Engineer: An exposed phenylalanine, beside a glycine on a helix, marks this site on the DUF4252 domain-containing protein from Pseudopedobacter.

The target is: MKIILSTFFCAFMFSAKAQQDSIEVSPLKFIGDKEYAYYTKGNDPSLVLIAELNNYPSPQKVLDKQKQLNLSTDQKIQIQTIHTEMMRKIKEMGGFLITEQTKLNKLFETNKVNEGSLIYHTNKIGALEGEMRNAYLKAHLRTRGILTAQQLKKYDSIKNTNK

The starting minibinder is: MTEKEALQQRKEQLAALLSDPEERKAFASEDGEMSDEFIIMLLQDIDETDDAESLLAITEVVKMFLPDRKLLQ

A model of the two together, with the target as the first chain:
């Protein structure tokens, strides 16, 4: 068999091609690379811009700055719990999105799609995307509720200087 | 082994993994528990699928919840 890819170092040459830039490739033909990353990792910073712009901080960023914010032990535990619950929900919603897209792909592939099945599945996809957005924003909302006004002001100051 | 037989074998492996209470504990260890509703839906999807591509998608979903190195093929 041919083993062209393994030693080719086209990786070195393109050093810089899409694959070499660590862009995650979807293993599924019917879900593009960006959507797959969104569903599996929940890594879409645009979903939380509304919260961050208005000083509703992410649980992860607050934990990363715990020393600067002087988080108490109880605050750290509560915010870690918020983060863990958010991640579990995002992963489940992402899984449902993948399986729903799979069902829709099957309908098209077998020529069984019609307007009724189409609206049914697209509505489910939309609801799941809404639940995912809610999970993110709720975590920001709850995190703000854990912090004192002084800590929130400090976070805002740090964010504006360091990003 | 035929493609149909390989598909069925993989479906059985995934279903056994999700149905085993001991394996469910492994899923819950680091990233929180899979809900019963989520597991039931995955099992239904596995049972209803009849092609390798759809089963691959379900496999990728299951992999999202496994600790390192526990996922079957």
């Amino acid at each position: 068999m041919k083993i062209i890819l393994s030693t080719f170092f086209c990786a070195f040459m393109f050093s810089a091609k899409a694959q070499q830039d660590s862009i995650e490739v979807s293993p599924l033909k019917f879900i593009g690379d960006k959507e797959y990353a969104y569903y599996t990792k929940g890594n879409d910073p645009s979903l939380v811009l509304i919260a961050e712009l208005n000083n509703y901080p992410s649980p992860q960023k607050v934990l990363d700055k715990q020393k600067q914010l002087n988080l108490s032990t109880d605050q750290k535990i509560q915010i870690q719990t918020i983060h863990t619950e958010m991640m579990r929900k995002i992963k489940e919603m992402g899984g449902f999105l993948i399986t729903e897209q799979t069902k829709l792909n099957k309908l098209f592939e077998t020529n069984k799609v019609n307007e009724g099945s189409l609206i049914y599945h697209t509505n489910k996809i939309g609801a799941l995307e809404g639940e995912m957005r809610n999970a993110y924003l709720k975590a920001h909302l709850r995190t703000r509720g854990i912090l004192t006004a002084q800590q929130l002001k400090k976070y805002d100051s740090i964010k504006n200087t360091n990003k | 082994m035929t493609e149909k037989e390989a598909l069925q074998q993989r479906k059985e492996q995934l279903a056994a993994l999700l149905s085993d209470p001991e394996e469910r504990k492994a899923f819950a260890s680091e990233d929180g528990e899979m809900s019963d509703e989520f597991i039931i839906m995955l099992l239904q999807d596995i049972d209803e699928t009849d092609d390798a591509e759809s089963l691959l998608a379900i496999t990728e979903v299951v992999k999202m919840f496994l600790p390192d190195r526990k996922l079957l093929q």

Analyst: All structures and binding outcomes here are computational estimates, and none has been measured. Each round makes substitutions in the best binder so far, the reference.

Engineer: What is the expected effect of Met41 to His with Leu71 to Gly?

Analyst: Binding is expected to improve, making this the reference. His41 keeps methionine's contact with target Phe96 and adds a hydrogen bond to target Thr99. That may explain the gain, although the pose shifts and Gly71, without lasting target contact, could act indirectly.

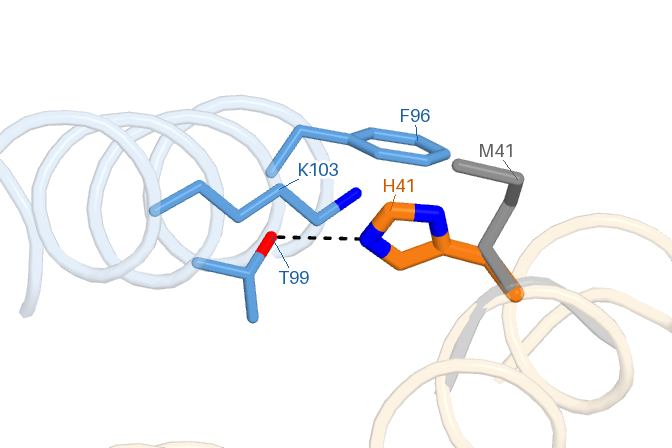
Met41 to His near target Phe96, Thr99 and Lys103, with the old side chain gray, the new orange and target residues blue. Only one of the repeated predictions is pictured each time, with dashes for its possible hydrogen bonds; the text follows the consensus of the predictions, so the two can differ.

Engineer: Do Phe38 to Tyr, Leu42 to Ile and Val61 to Ser help or harm?

Analyst: They harm predicted binding greatly. In a shifted pose, positions 38 and 42 keep their contacts, but Ser61 loses valine's packing against target Ile98. A polar side chain may suit that greasy spot poorly.

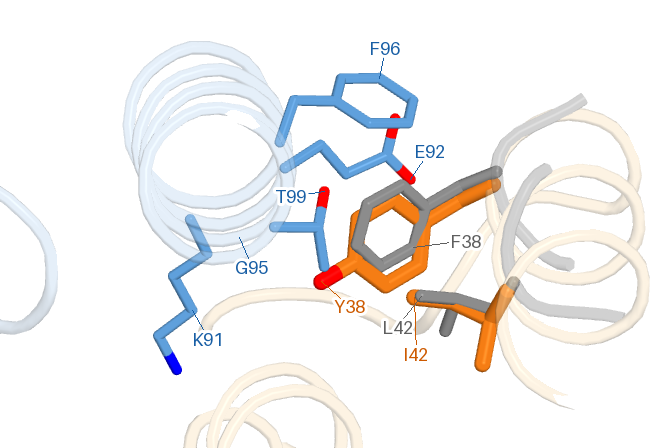
Phe38 to Tyr and Leu42 to Ile near target Phe96 and Thr99, with the old binder overlaid on the new pose.

Engineer: Do Ser35 to Ala, Ala57 to Leu and Asp68 to Asn destabilize the association?

Analyst: Yes, severely in the prediction, and no reliable pose emerges. Alanine lacks the hydroxyl that bonds to target Glu92, while leucine may crowd target Leu28 and Thr102.

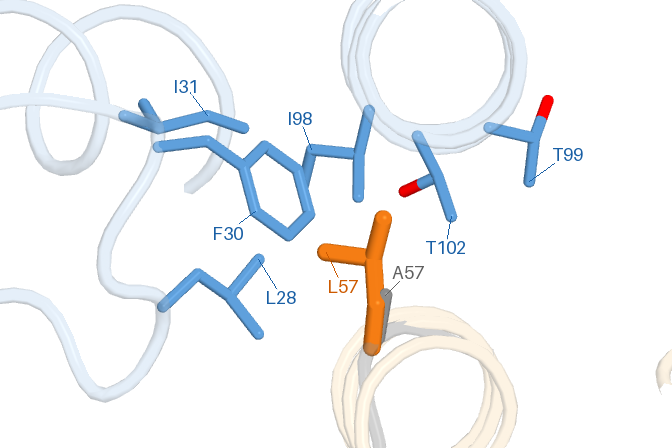
Ala57 to Leu, overlaid on the earlier pose, near target Leu28 and Thr102.

Engineer: Is affinity gained or lost with Ser35 to Leu, Asp45 to Glu and Asp68 to Leu?

Analyst: Much predicted affinity is lost, and the binder's placement is uncertain. Glu45 retains the charge that pairs with target Lys103, so suspicion falls more on losing the loop serine again.

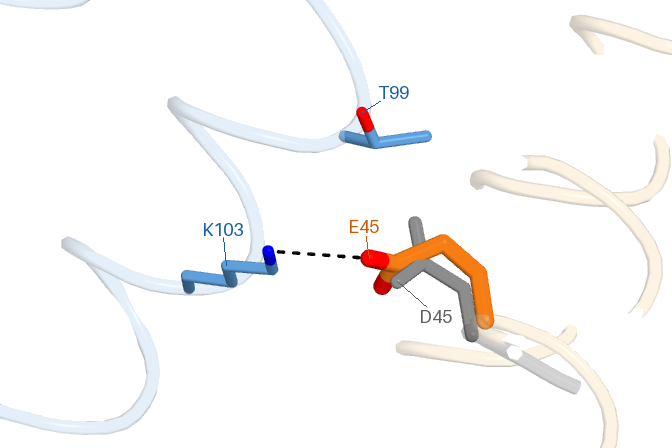
Asp45 to Glu near target Thr99 and Lys103.

Engineer: How do you rate Glu33 to His with Phe65 to Tyr?

Analyst: Harmful, most likely, by the prediction. His33 settles against target Arg88, but target Glu92 loses both its packing with binder position 65 and its backbone hydrogen bond with binder Ser35, which may outweigh that gain.

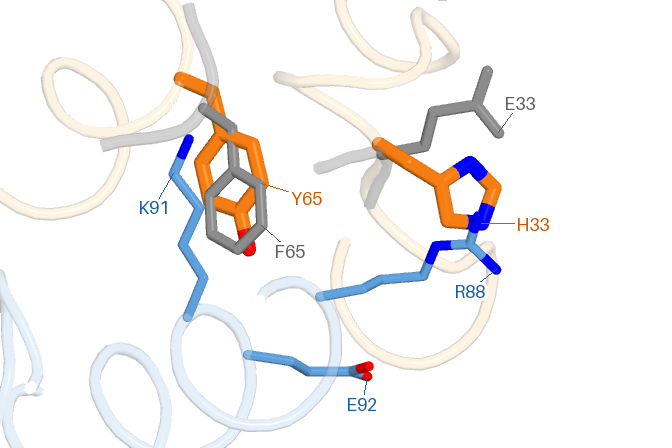
Phe65 to Tyr and Glu33 to His near target Arg88, Lys91 and Glu92.

Engineer: Do Glu33 to Phe, Ala57 to Gly and Phe65 to Tyr weaken or strengthen the grip?

Analyst: They sharply weaken the modelled grip, leaving no trustworthy pose. Glycine removes the methyl resting on target Leu28 and Thr102 and may loosen the binder's fourth helix.

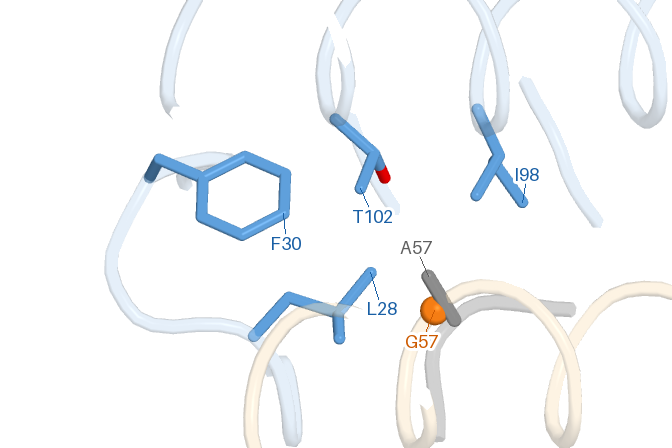
Ala57 to Gly near target Leu28 and Thr102.

Engineer: What should I expect from Glu30 to Asp, Ser35 to Ala and Met64 to Arg?

Analyst: Far weaker predicted binding, with the pose unresolved. In the reference, Met64 lies against target Thr40 and Lys91, where arginine might be repelled. The binder also loses its Ser35 hydroxyl.

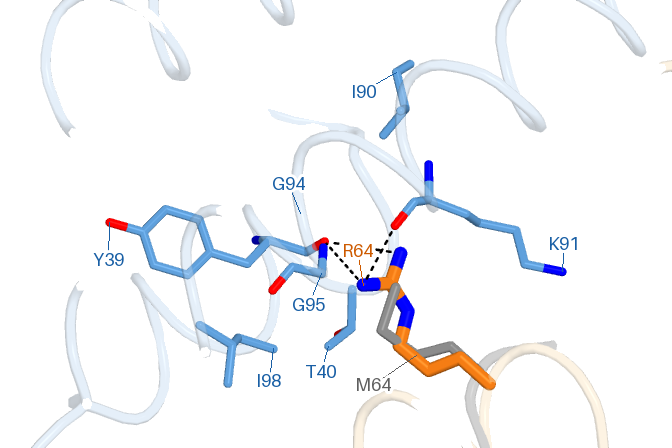
Met64 to Arg near target Thr40 and Lys91.

Engineer: Does Glu53 to Arg alone help or harm?

Analyst: It harms computed binding. Still touching target Phe30, arginine turns a like-charge encounter with target Glu109 into a salt bridge, but sits near positive target Lys29. The pose shifts and binder Ser35 and Phe65 lose contacts with target Glu92, suggesting costs across the interface.

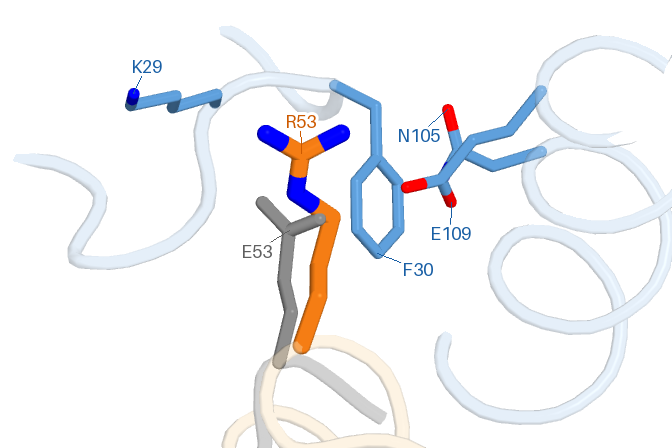
Glu53 to Arg near target Lys29, Phe30 and Glu109.

Engineer: Is association less stable with Ser29 to His, Asp45 to Leu and Asp68 to Trp?

Analyst: Yes, as modelled. Leu45 trades the salt bridge with target Lys103 for packing on target Thr99, and His29 drops serine's hydrogen bond to target Lys91. The new packing may not repay those polar losses.

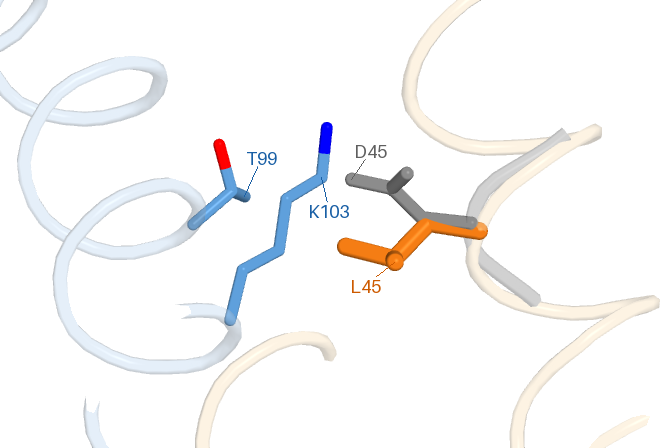
Asp45 to Leu near target Thr99 and Lys103.

Engineer: Do Phe38 to Ile, Asp51 to Lys and Ala57 to Pro gain or lose affinity?

Analyst: Predicted affinity falls steeply, without a dependable pose. Each is suspect: isoleucine removes the ring beside target Phe96, lysine reverses the charge paired with target Lys106, and proline tends to break helices.

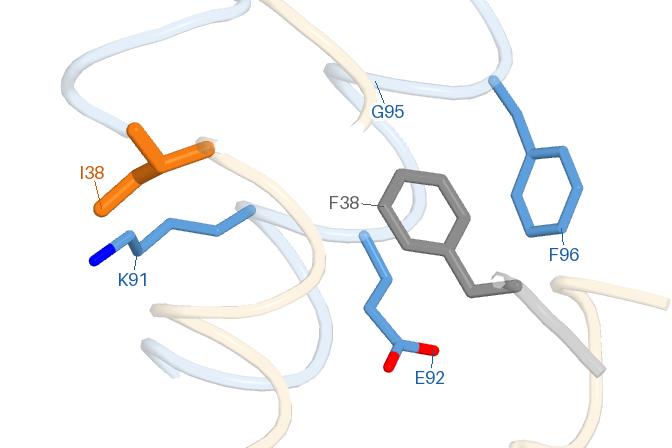
Phe38 to Ile, overlaid on the earlier pose, near target Gly95 and Phe96.

Engineer: Rate Asp45 to Trp on its own.

Analyst: Beneficial, the prediction suggests, and it becomes the reference. The salt bridge to target Lys103 gives way to packing across target Ile98, Thr99 and Thr102, so the broad ring probably buries more surface. As the pose shifts, binder Glu53 gains a hydrogen bond to target Asn105, while binder Glu60 loses one to target Tyr36.

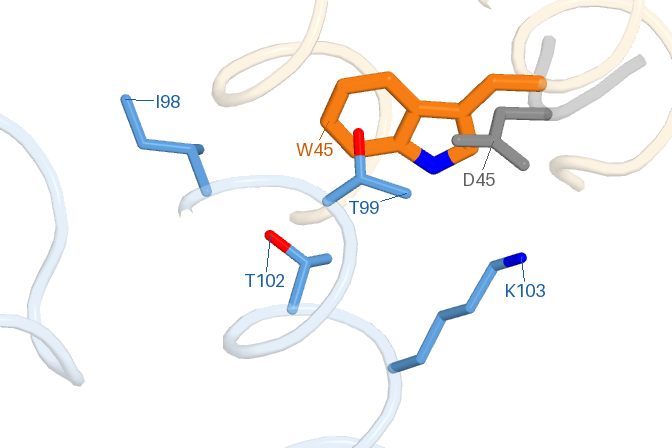
Asp45 to Trp near target Ile98, Thr99 and Thr102.

Engineer: What happens to the grip with Leu17 to Ile, Ile39 to Val and Phe65 to Lys?

Analyst: It is predicted to weaken drastically, with no convincing placement. Of these, only Phe65 steadily touches the target, at Lys91 and Glu92, so its ring is the likeliest loss.

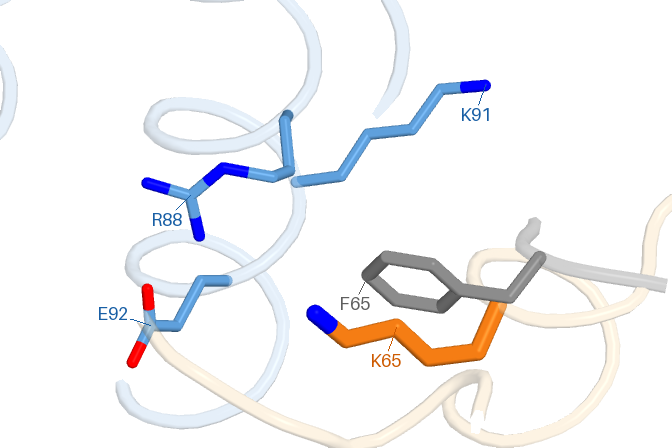
Phe65 to Lys near target Arg88, Lys91 and Glu92.

Engineer: What is the expected effect of Phe38 to Ile alone?

Analyst: Binding is expected to diminish greatly. Isoleucine still reaches target Phe96 but leaves target Glu92 and Gly95. A flat ring probably covers the glycine's exposed backbone better than a branched chain does.

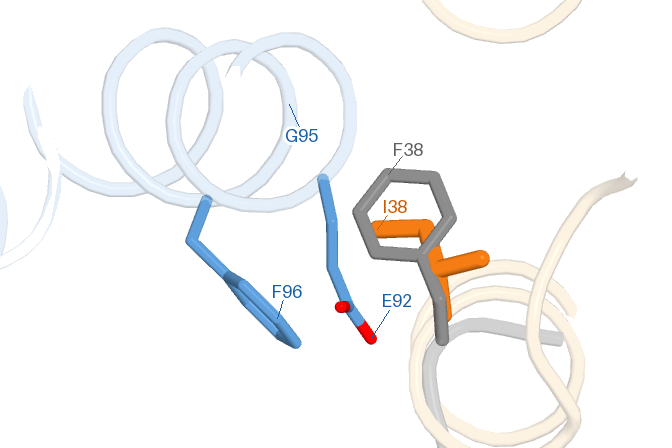
Phe38 to Ile near target Glu92, Gly95 and Phe96, with the old binder overlaid on the new pose.

Engineer: Does Ala57 to Val with Glu60 to Asp help or harm?

Analyst: It badly harms predicted binding and leaves the pose in doubt. Valine may be too bulky against target Leu28, and aspartate too short for target Pro27. Both also favor helices less.

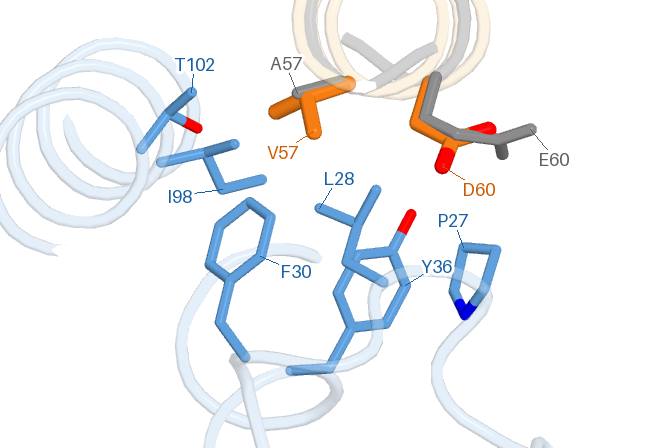
Ala57 to Val and Glu60 to Asp, overlaid on the earlier pose, near target Pro27 and Leu28.

Engineer: Do Lys4 to Ala, Phe27 to Trp and Ile39 to Val make association less stable?

Analyst: No, it is modelled as more stable, and all three join the reference. None holds a target contact before or after, so their own contacts don't explain it. Binder Glu48 gains a salt bridge with target Lys103, possibly an indirect effect.

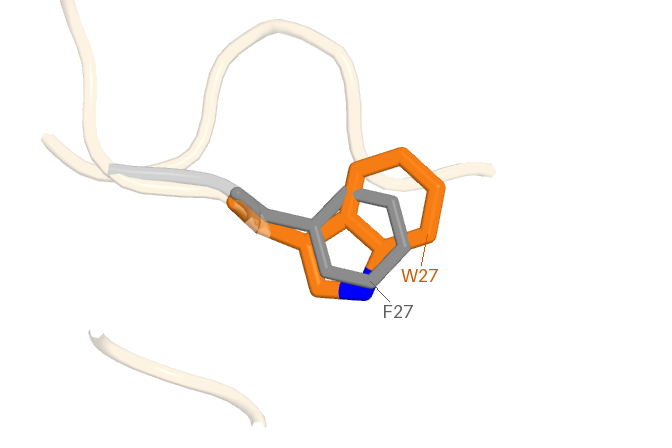
Phe27 to Trp, with no target residue near enough to draw.

Engineer: Is affinity gained or lost with Leu7 to Val, Leu55 to Ile and Phe65 to Lys?

Analyst: Computed affinity drops. Positions 7 and 55 stay off the interface, while Lys65 only grazes target Arg88 and Lys91, both positive like itself. The ring's packing is gone, as are hydrogen bonds from binder Ser29 and Met64 to target Lys91.

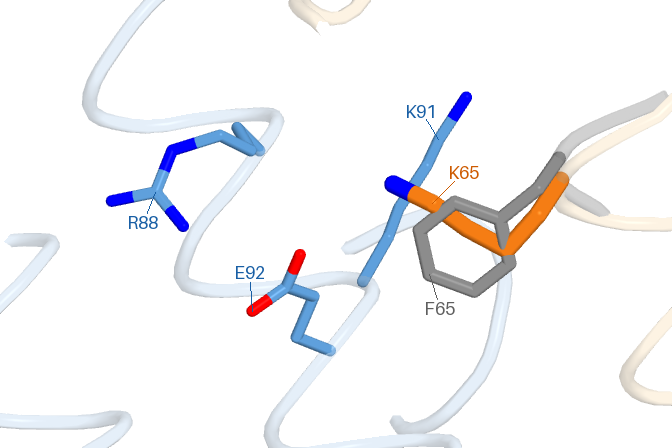
Phe65 to Lys beside target Arg88, Lys91 and Glu92.

Engineer: How do you rate Glu48 to Leu, Glu60 to Ile and Val61 to Ala?

Analyst: Very harmful, by the prediction. Ile60 extends its contact from target Pro27 to Leu28 and Tyr36, but Leu48 forfeits the bridge to target Lys103, and Ala61 misses target Ile98 and only brushes target Gly95. Either loss could matter.

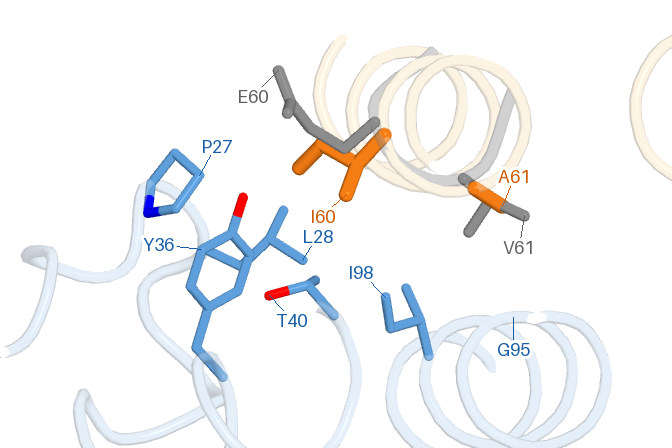
Glu60 to Ile and Val61 to Ala near target Pro27, Tyr36 and Ile98, with the old binder overlaid on the new pose.

Engineer: Which design is best overall?

Analyst: The one carrying Lys4 to Ala, Phe27 to Trp, Ile39 to Val, Met41 to His, Asp45 to Trp and Leu71 to Gly. It is predicted to bind far better than the start, with a confidently modelled interface.

Its sequence is: MTEAEALQQRKEQLAALLSDPEERKAWASEDGEMSDEFVIHLLQWIDETDDAESLLAITEVVKMFLPDRKGLQ

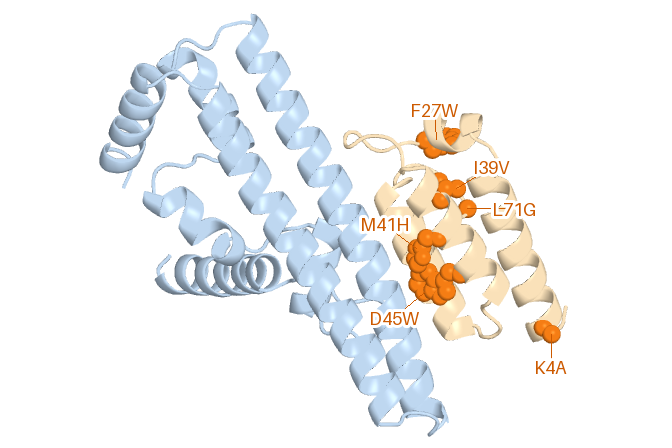
The final complex, with the target pale blue, the binder pale orange and side chains changed from the start as orange spheres.

Engineer: What does this target want from a binder?

Analyst: The predictions favor aromatic rings along the target helix: binder Phe38 over target Gly95 and Phe96, and binder Trp45 across target Ile98, Thr99 and Thr102. Single substitutions support both. With less certainty, they favor the binder's hydrogen-bonding Ser35 and His41, small Ala57, and hydrophobic Val61, Met64 and Phe65. Around these, the binder's acidic Asp31, Glu48, Asp50 and Asp51 pair with target Lys91, Lys103 and Lys106.

In the binder, the predictions disfavor isoleucine at 38 and arginine at 53. Rounds with several substitutions also suggest avoiding loss of the hydroxyl at 35, resizing 57, shrinking 61, or placing positive charge at 64 or 65.